The starting design is a nanobody that sits against a largely helical surface of its target, a DUF3562 domain-containing protein from Intrasporangiaceae.

Target sequence: MPADPADHPRPDVDAGPEPGPVEQERQALTHVYARLAERFPSVDPTVIEAAVRLEHVHLDGPIRDYVPVLVEHAARDRIAAFASRGPEADEPV

Starting design: QVQLQESGGGLVQAGSSLRLACAATGSVFNIARMGWYRQAPGKQRGMVAIIYSFGLIKYADSVKGRFTISRDNAKNTVYLQMNSLKPEDTATYYCHAIQLIIRGRRVSLLSYWGQGTQVTVSS

The predicted pose of the binder on its target:
Amino acid sequence: MPADPADHPRPDVDAGPEPGPVEQERQALTHVYARLAERFPSVDPTVIEAAVRLEHVHLDGPIRDYVPVLVEHAARDRIAAFASRGPEADEPV
Amino acid sequence: QVQLQESGGGLVQAGSSLRLACAATGSVFNIARMGWYRQAPGKQRGMVAIIYSFGLIKYADSVKGRFTISRDNAKNTVYLQMNSLKPEDTATYYCHAIQLIIRGRRVSLLSYWGQGTQVTVSS
Repeated sequence: MPADPADHPRPDVDAGPEPGPVEQERQALTHVYARLAERFPSVDPTVIEAAVRLEHVHLDGPIRDYVPVLVEHAARDRIAAFASRGPEADEPV
Repeated sequence: QVQLQESGGGLVQAGSSLRLACAATGSVFNIARMGWYRQAPGKQRGMVAIIYSFGLIKYADSVKGRFTISRDNAKNTVYLQMNSLKPEDTATYYCHAIQLIIRGRRVSLLSYWGQGTQVTVSS
């Protein structure tokens, strides 16, 4: 289905002249959400946010350069598994 | 826990505007979605407008172009600007929020509803 015209990103209200590393990471994750929502249009956006937040919370090391890429990759795989439906989607770990 | 408090309802003439507000208080973290639903007597509760934390917005077809949802993340408050009100918009308007709780490798979704605010639009 075509994208809803109401689907638009919020203005970046946290940016000063040069956003710091934490804010840059947060802004990059906003784009991760948008790309994943586009890739999985039948998946409830709350599921997409849950996957992204779950993967992000477990990346707590001091090297941050690849965090958005790692989050997107891992979240995409998790959402894809959820969307395929099957016994593994309910498997306790 | 999260508590939701609606405000801004009232009785207005058709064609008028109202602005609803819903403030979230308590343990307000990881609020993935907030929105407005409405229920008229004898009808099922229906979605009006929802906004996700990353900025995606969805509207019911019956309100597109007339209603605008917005969110102030710093205050954990969502607003519904309702323009060009019609008698068909008469309903109790409820705020709804979904909170994500992450424990280890599991995510739980918690749902919260406000008490509702009445909007009455007379012809």

Everything here is computational: structures and outcomes alike come from prediction, not from an assay. Numbering is sequential along each chain, and residues belong to the binder unless marked as the target's.

All three binding loops take part. In CDR1, N30 hydrogen-bonds to target R53 and A32 rests on target E49. In CDR2, S53 hydrogen-bonds to that same glutamate, while Y52, F54 and L56 gather around target P45. CDR3 lays L100, I102 and V107 along the target helix, and the G104 backbone bonds to target H58. Each variant is compared with the reference, the best design so far.

## Variant 1: L100Y, I102F

Two aliphatic CDR3 residues become aromatic: L100, which touches target E49 and A50, and I102, which touches target R53 and L54. For this variant, predicted binding deteriorates sharply. Both rings keep those partners and Y100 adds a hydrogen bond to target R53, but N30 and G104 lose theirs. The extra bulk may displace neighboring contacts. The starting design remains the reference.

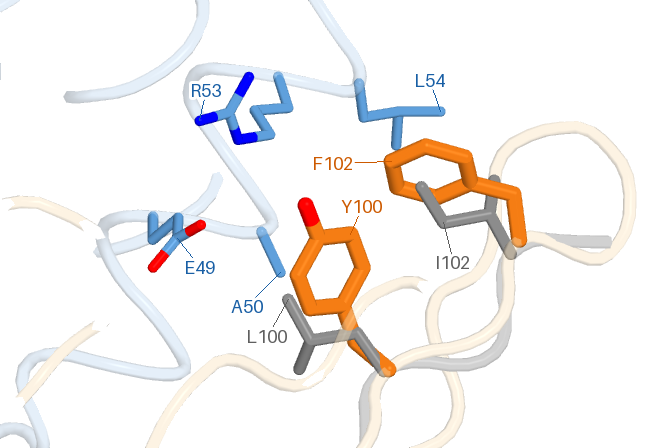
L100Y and I102F near target E49, A50, R53 and L54, with the old binder laid onto the new pose (old side chains gray, new orange, target residues blue). In every panel, a dashed line is a polar contact in that particular model; the text counts only contacts that most of the models share.

## Variant 2: G55A, I102L

G55 in CDR2 has no lasting contact, while I102 lies against target R53 and L54. The model suggests that these mutations leave affinity lower than before. A55 still has no partner, and L102 loses target L54. Side-chain branching may matter at 102, although losing glycine's flexibility could also contribute.

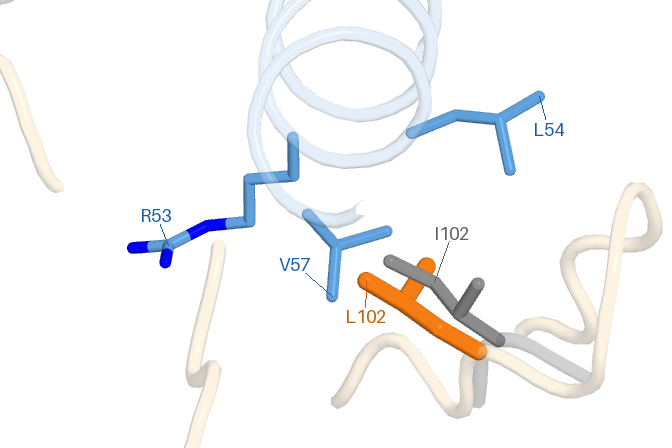
I102L beside target R53, L54 and V57.

## Variant 3: S53G, L109M

S53 hydrogen-bonds to target E49, and L109 in CDR3 only grazes target T46. This variant's modelled affinity rises above the reference. G53 holds target E49 through its backbone, and M109 settles against target T46 and V47, though V107 leaves target A50. Methionine's flexible reach plausibly helps, but neither mutation is tested alone. Both are carried forward.

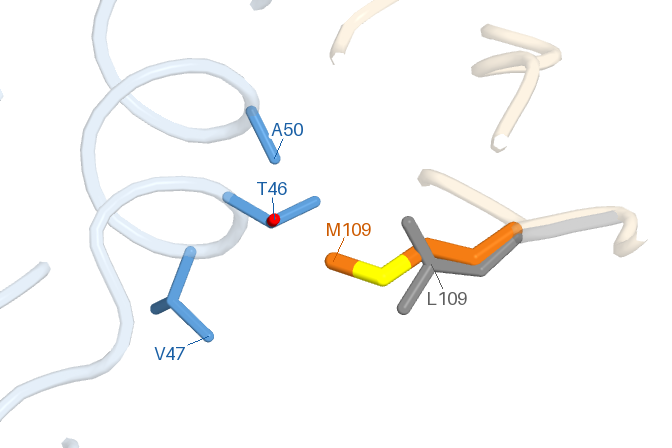
L109M beside target T46, V47 and A50.

## Variant 4: Y52V, F54R, I98L

Y52 touches target P45, F54 covers target Y33, P45 and E49, and I98 in CDR3 brushes target T46. Binding is predicted to deteriorate greatly. No reliable pose emerges, so removing two aromatic rings from CDR2 is only a candidate explanation.

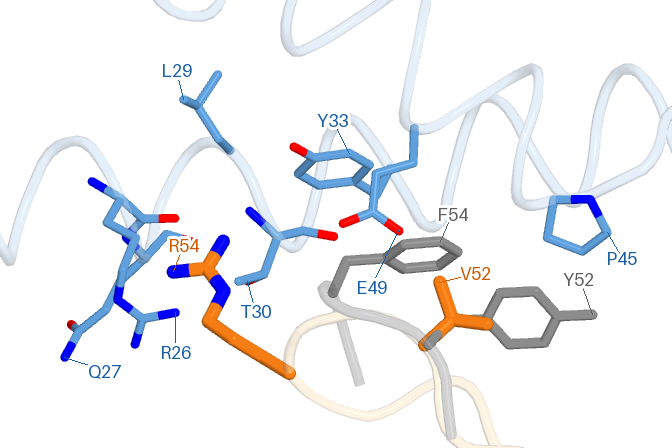
F54R and Y52V laid onto the earlier pose, near target Y33, P45 and E49.

## Variant 5: Y52N, G53S, L110V

Y52 rests on target P45, the G53 backbone bonds to target E49, and L110 in CDR3 has no stable partner. The model suggests that these mutations leave affinity higher than before.

N52 hydrogen-bonds to target Y33 and lies against target E49. The restored S53 keeps the backbone bond and adds bonds to target E49 and R53. Target R53 also trades N30 and I102 for F54 and the I31 backbone. Compact polar side chains seem to suit this hydrogen-bonding patch, though the credit cannot be divided. All three mutations enter the reference.

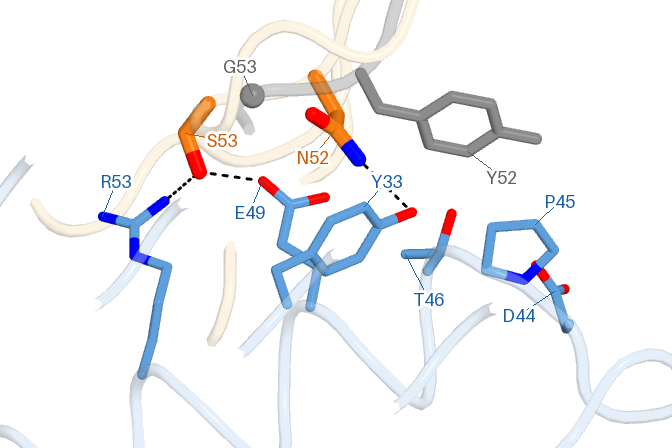
Y52N and G53S among target Y33, P45, E49 and R53.

## Variant 6: G104T

G104 in CDR3 meets target H58 through a backbone hydrogen bond. The G104T variant's predicted affinity sinks far below the reference. That bond survives, but A32 loses target E49 and L56 loses target P45. Local contacts do not explain the drop; perhaps the loop needs a backbone shape that glycine adopts most easily.

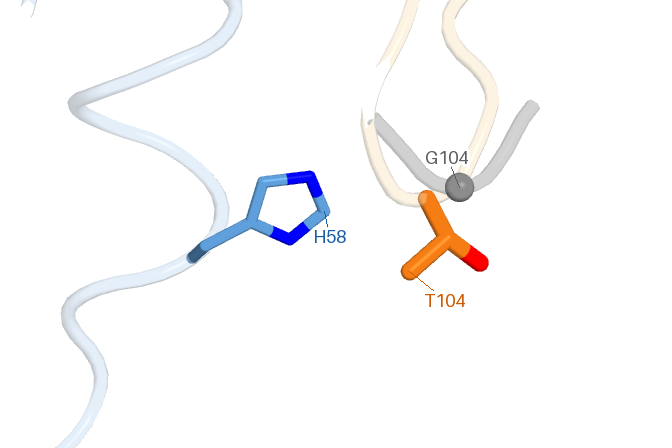
G104T beside target H58.

## Variant 7: R33F, R105K

R33 in CDR1 lightly touches target T46 and E49. R105 in CDR3 forms a salt bridge with target E55, leans on target H58, and bonds through its backbone to target R78, despite their like charges. Computed binding deteriorates severely, and the binder cannot be placed with confidence. Lysine keeps the charge, so the cause may be arginine's lost reach and bonding geometry, the new ring at 33, or both.

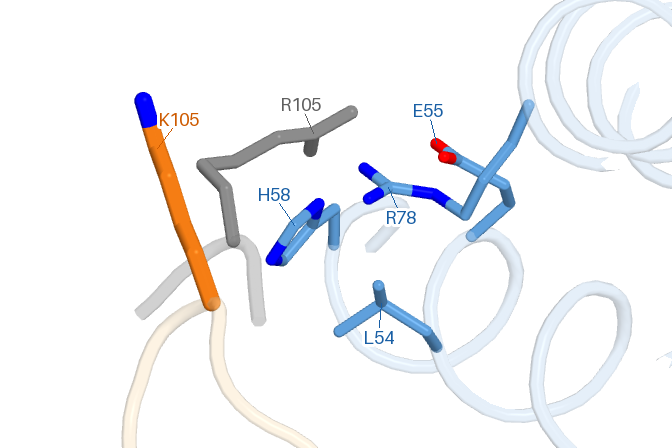
R105K near target E55, H58 and R78.

## Variant 8: N52E

N52 bonds to target Y33 and touches target E49. The model suggests that N52E leaves affinity much lower than before. E52 finds a hydrogen bond to target T46 but sits close to the acidic target D44 and E49, and the backbone bonds from I31 and S53 disappear. Charge repulsion is the likely cause, outweighing a new salt bridge from R33 to target D44.

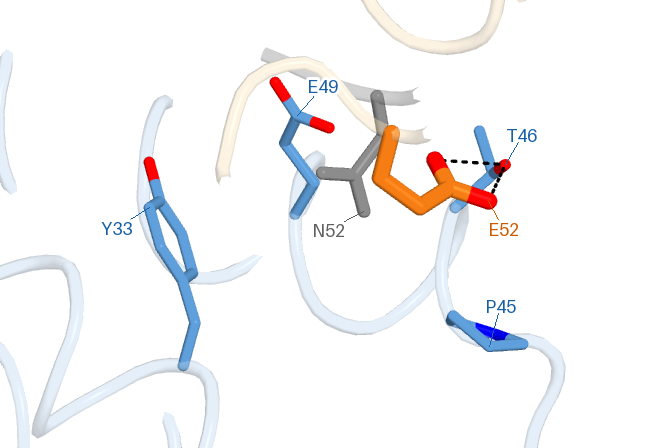
N52E among target Y33, P45, T46 and E49.

## Variant 9: N52P, L100F, I102F

N52 engages target Y33 and E49, L100 now lies on target A50 and R53, and I102 on target L54 and V57. Expected affinity falls far below the reference, with no dependable pose. Proline cannot supply asparagine's hydrogen bond, and rings at 100 and 102 may crowd the helix, as suspected in variant 1.

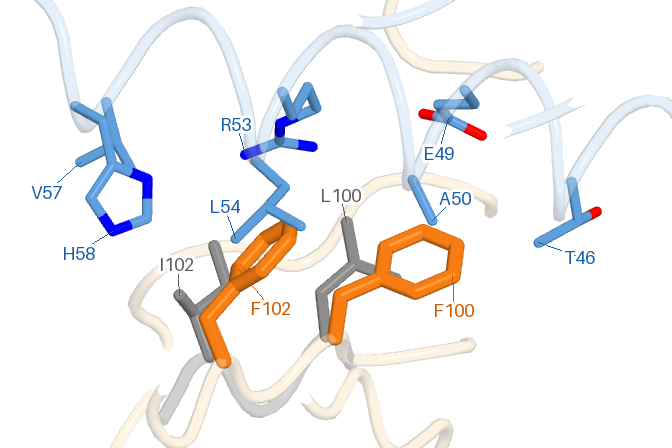
I102F and L100F laid onto the earlier pose, near target A50, R53, L54 and V57.

## Variant 10: L100S

L100 covers target A50 and R53. For the L100S variant, predicted binding deteriorates steeply. There is no trustworthy pose to inspect, but this single mutation shows that the position matters. Serine is probably too small and polar to cover alanine's methyl group and arginine's aliphatic stem.

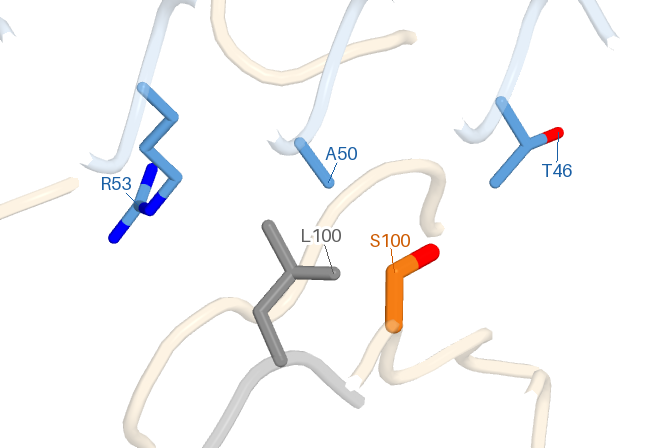
L100S beside target T46, A50 and R53.

## Variant 11: A32Y

The small A32 sits directly against target E49. The model suggests that A32Y leaves affinity far lower than before, and it yields no convincing placement. The simplest inference is that a tyrosine ring has no room here.

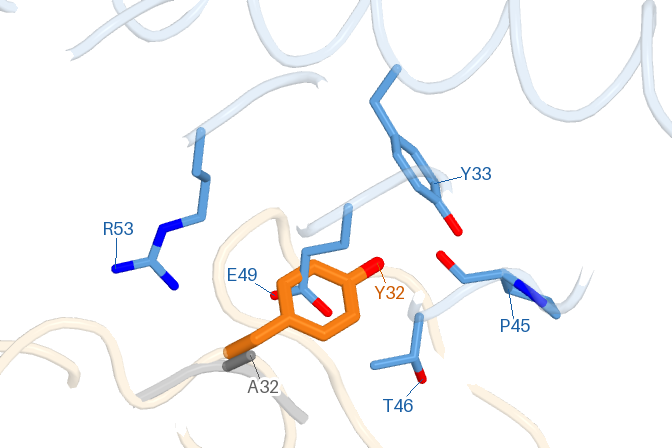
A32Y laid onto the earlier pose, near target T46, E49 and R53.

## Variant 12: N52L, F54L, L100N

N52 bonds to target Y33, F54 spreads over target L29, Y33, E49, V52 and R53, and L100 covers target A50 and R53. Modelled affinity sinks far below the reference, and the pose is uncertain. A polar residue at 100 could be enough, judging from L100S, but the lost amide and ring in CDR2 may add to the cost.

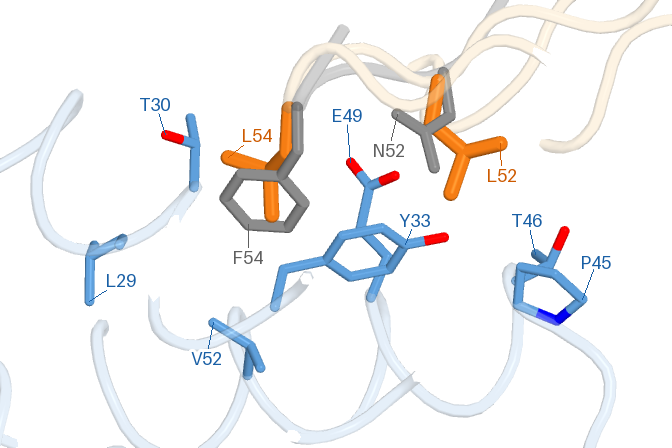
F54L and N52L near target L29, Y33, E49 and V52.

## Variant 13: N52S, G104Y, R106K

N52 bonds to target Y33 and G104 to target H58, while R106 in CDR3 forms a salt bridge with target E91. Binding is predicted to deteriorate. All these interactions vanish: S52 merely skims target P45, Y104 has no steady partner, and K106 grazes target L54. Any of the losses could contribute. The contacts do not explain why the decline is milder than with G104T alone.

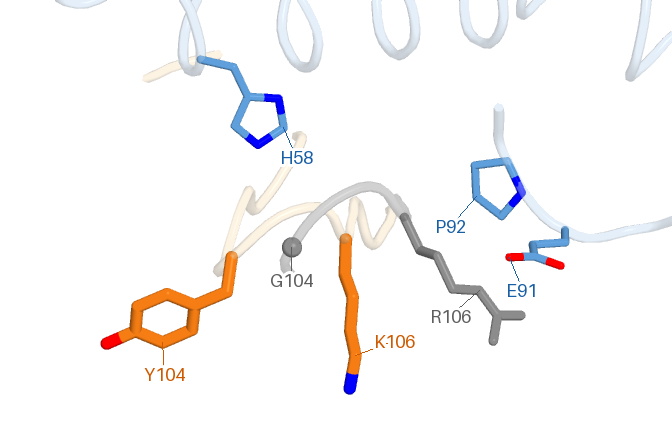
R106K and G104Y near target H58, E91 and P92.

## Variant 14: N52S, F54W, R105N

N52 bonds to target Y33, F54 fills the broad patch beside it, and R105 pairs with target E55. The model suggests that these mutations leave affinity lower than before. The pose shifts, S52 makes no lasting contact, and N105 loses the salt bridge. W54 touches target Y33, P45 and E49 but misses target L29, V52 and R53, so a larger ring need not cover more. Weaker anchoring of both loops is a plausible reading.

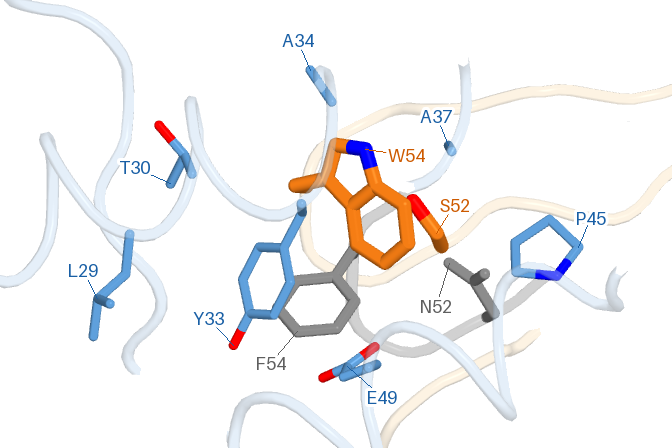
F54W and N52S near target L29, Y33, P45 and E49.

## Variant 15: N30H, S108I

N30 now only brushes target R53, and S108 in CDR3 has no regular contact. Predicted affinity stays about level with the reference. H30 grazes target V57 and I108 stays free, while I31 loses its backbone bond and F54 gains target T30. Both mutated positions appear peripheral, and neither change is kept.

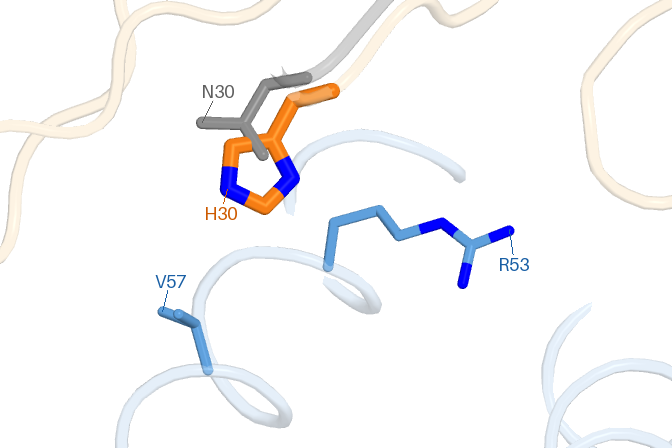
N30H beside target R53 and V57.

## Variant 16: A32D, L100Y, R105L

A32 touches target E49, L100 covers target A50 and R53, and R105 engages target E55, H58 and R78. Computed binding deteriorates heavily, leaving no credible pose. Each mutation is suspect: aspartate brings negative charge toward a glutamate, tyrosine adds bulk against the helix, and leucine cannot form a salt bridge.

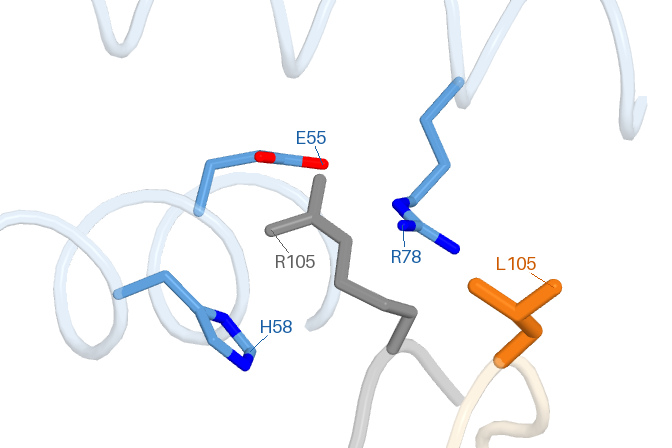
R105L laid onto the earlier pose, near target E55, H58 and R78.

## Variant 17: L56A

L56 in CDR2 lies against target Y33 and P45. The model suggests that L56A leaves affinity higher than before. A56 keeps only target Y33, but R33 gains a hydrogen bond to target T46 and F54 reaches target T30. Trimming the side chain probably lets its neighbors seat better. L56A joins the reference.

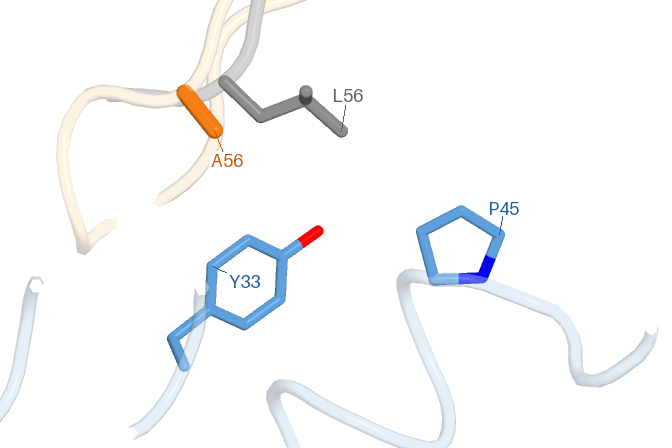
L56A beside target Y33 and P45.

## Variant 18: I31Q, R106V

I31 in CDR1 bonds through its backbone to target R53, and R106 in this reference just skims target L54 and V93. Expected affinity sinks far below the reference. Q31 loses the bond and V106 has no steady contact. A32 also leaves target E49, and the backbone bonds from R105 to target R78 and from V107 to target V93 break. One or both original side chains may help hold their loops in shape.

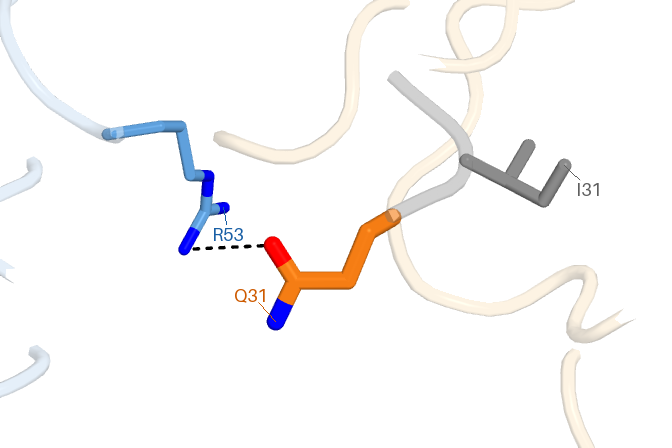
I31Q beside target R53.

## Variant 19: R105V, R106I, M109V

R105 engages target E55, H58 and R78, R106 skims target L54 and V93, and M109 covers target T46 and V47. For this variant, predicted binding deteriorates. V105 loses the salt bridge, I106 has no stable partner, and V109 only grazes target E91 and P92. I98 and V107 lose contacts too. These shorter, branched side chains probably lack the reach, and at 105 the charge, that CDR3 uses here.

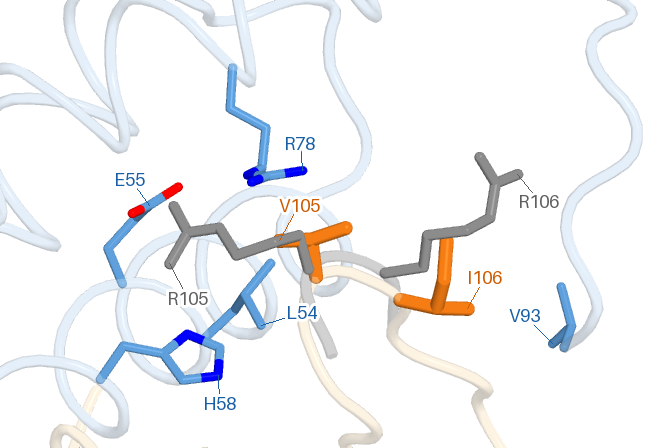
R105V and R106I near target E55, H58, R78 and V93.

## The final design and what the target wants

The best design is variant 17, whose predicted binding is far better than that of the start and whose interface is modelled with confidence. It carries Y52N, L56A, L109M and L110V, with position 53 back at serine.

Final design: QVQLQESGGGLVQAGSSLRLACAATGSVFNIARMGWYRQAPGKQRGMVAIINSFGAIKYADSVKGRFTISRDNAKNTVYLQMNSLKPEDTATYYCHAIQLIIRGRRVSMVSYWGQGTQVTVSS

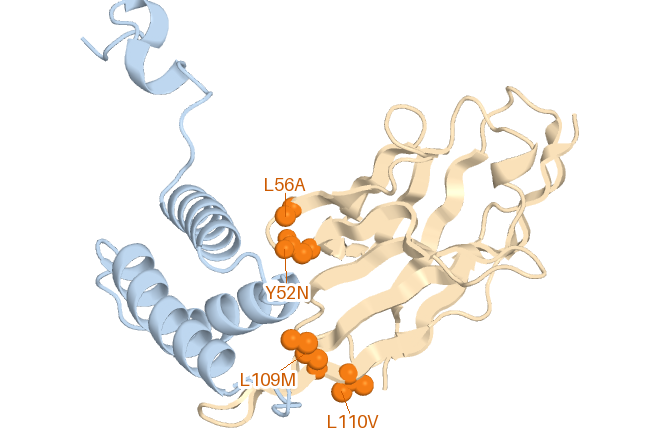
The final complex, with the target pale blue, the binder pale orange and the side chains that differ from the start as orange spheres.

Around target Y33, E49 and R53, the predictions favor a compact, neutral hydrogen-bonding surface: asparagine at 52 and serine at 53, with phenylalanine at 54 for broad packing. Alanine suits 32 and 56, while I31 and R33 add hydrogen bonds from CDR1.

Along the target helix, they favor aliphatic side chains at 100, 102 and 107, and methionine at 109 to reach target T46 and V47. Near target E55 and H58, they favor glycine at 104 and a salt-bridging arginine at 105. Single mutations support the choices at 32, 52, 56, 100 and 104; the others rest on contacts or combined changes.

The predictions argue against negative charge near target D44 and E49, a bulky ring at 32, a small polar residue at 100 and replacement of G104. Less directly, they disfavor aromatic rings at 100 and 102, and substitutes for F54 or R105.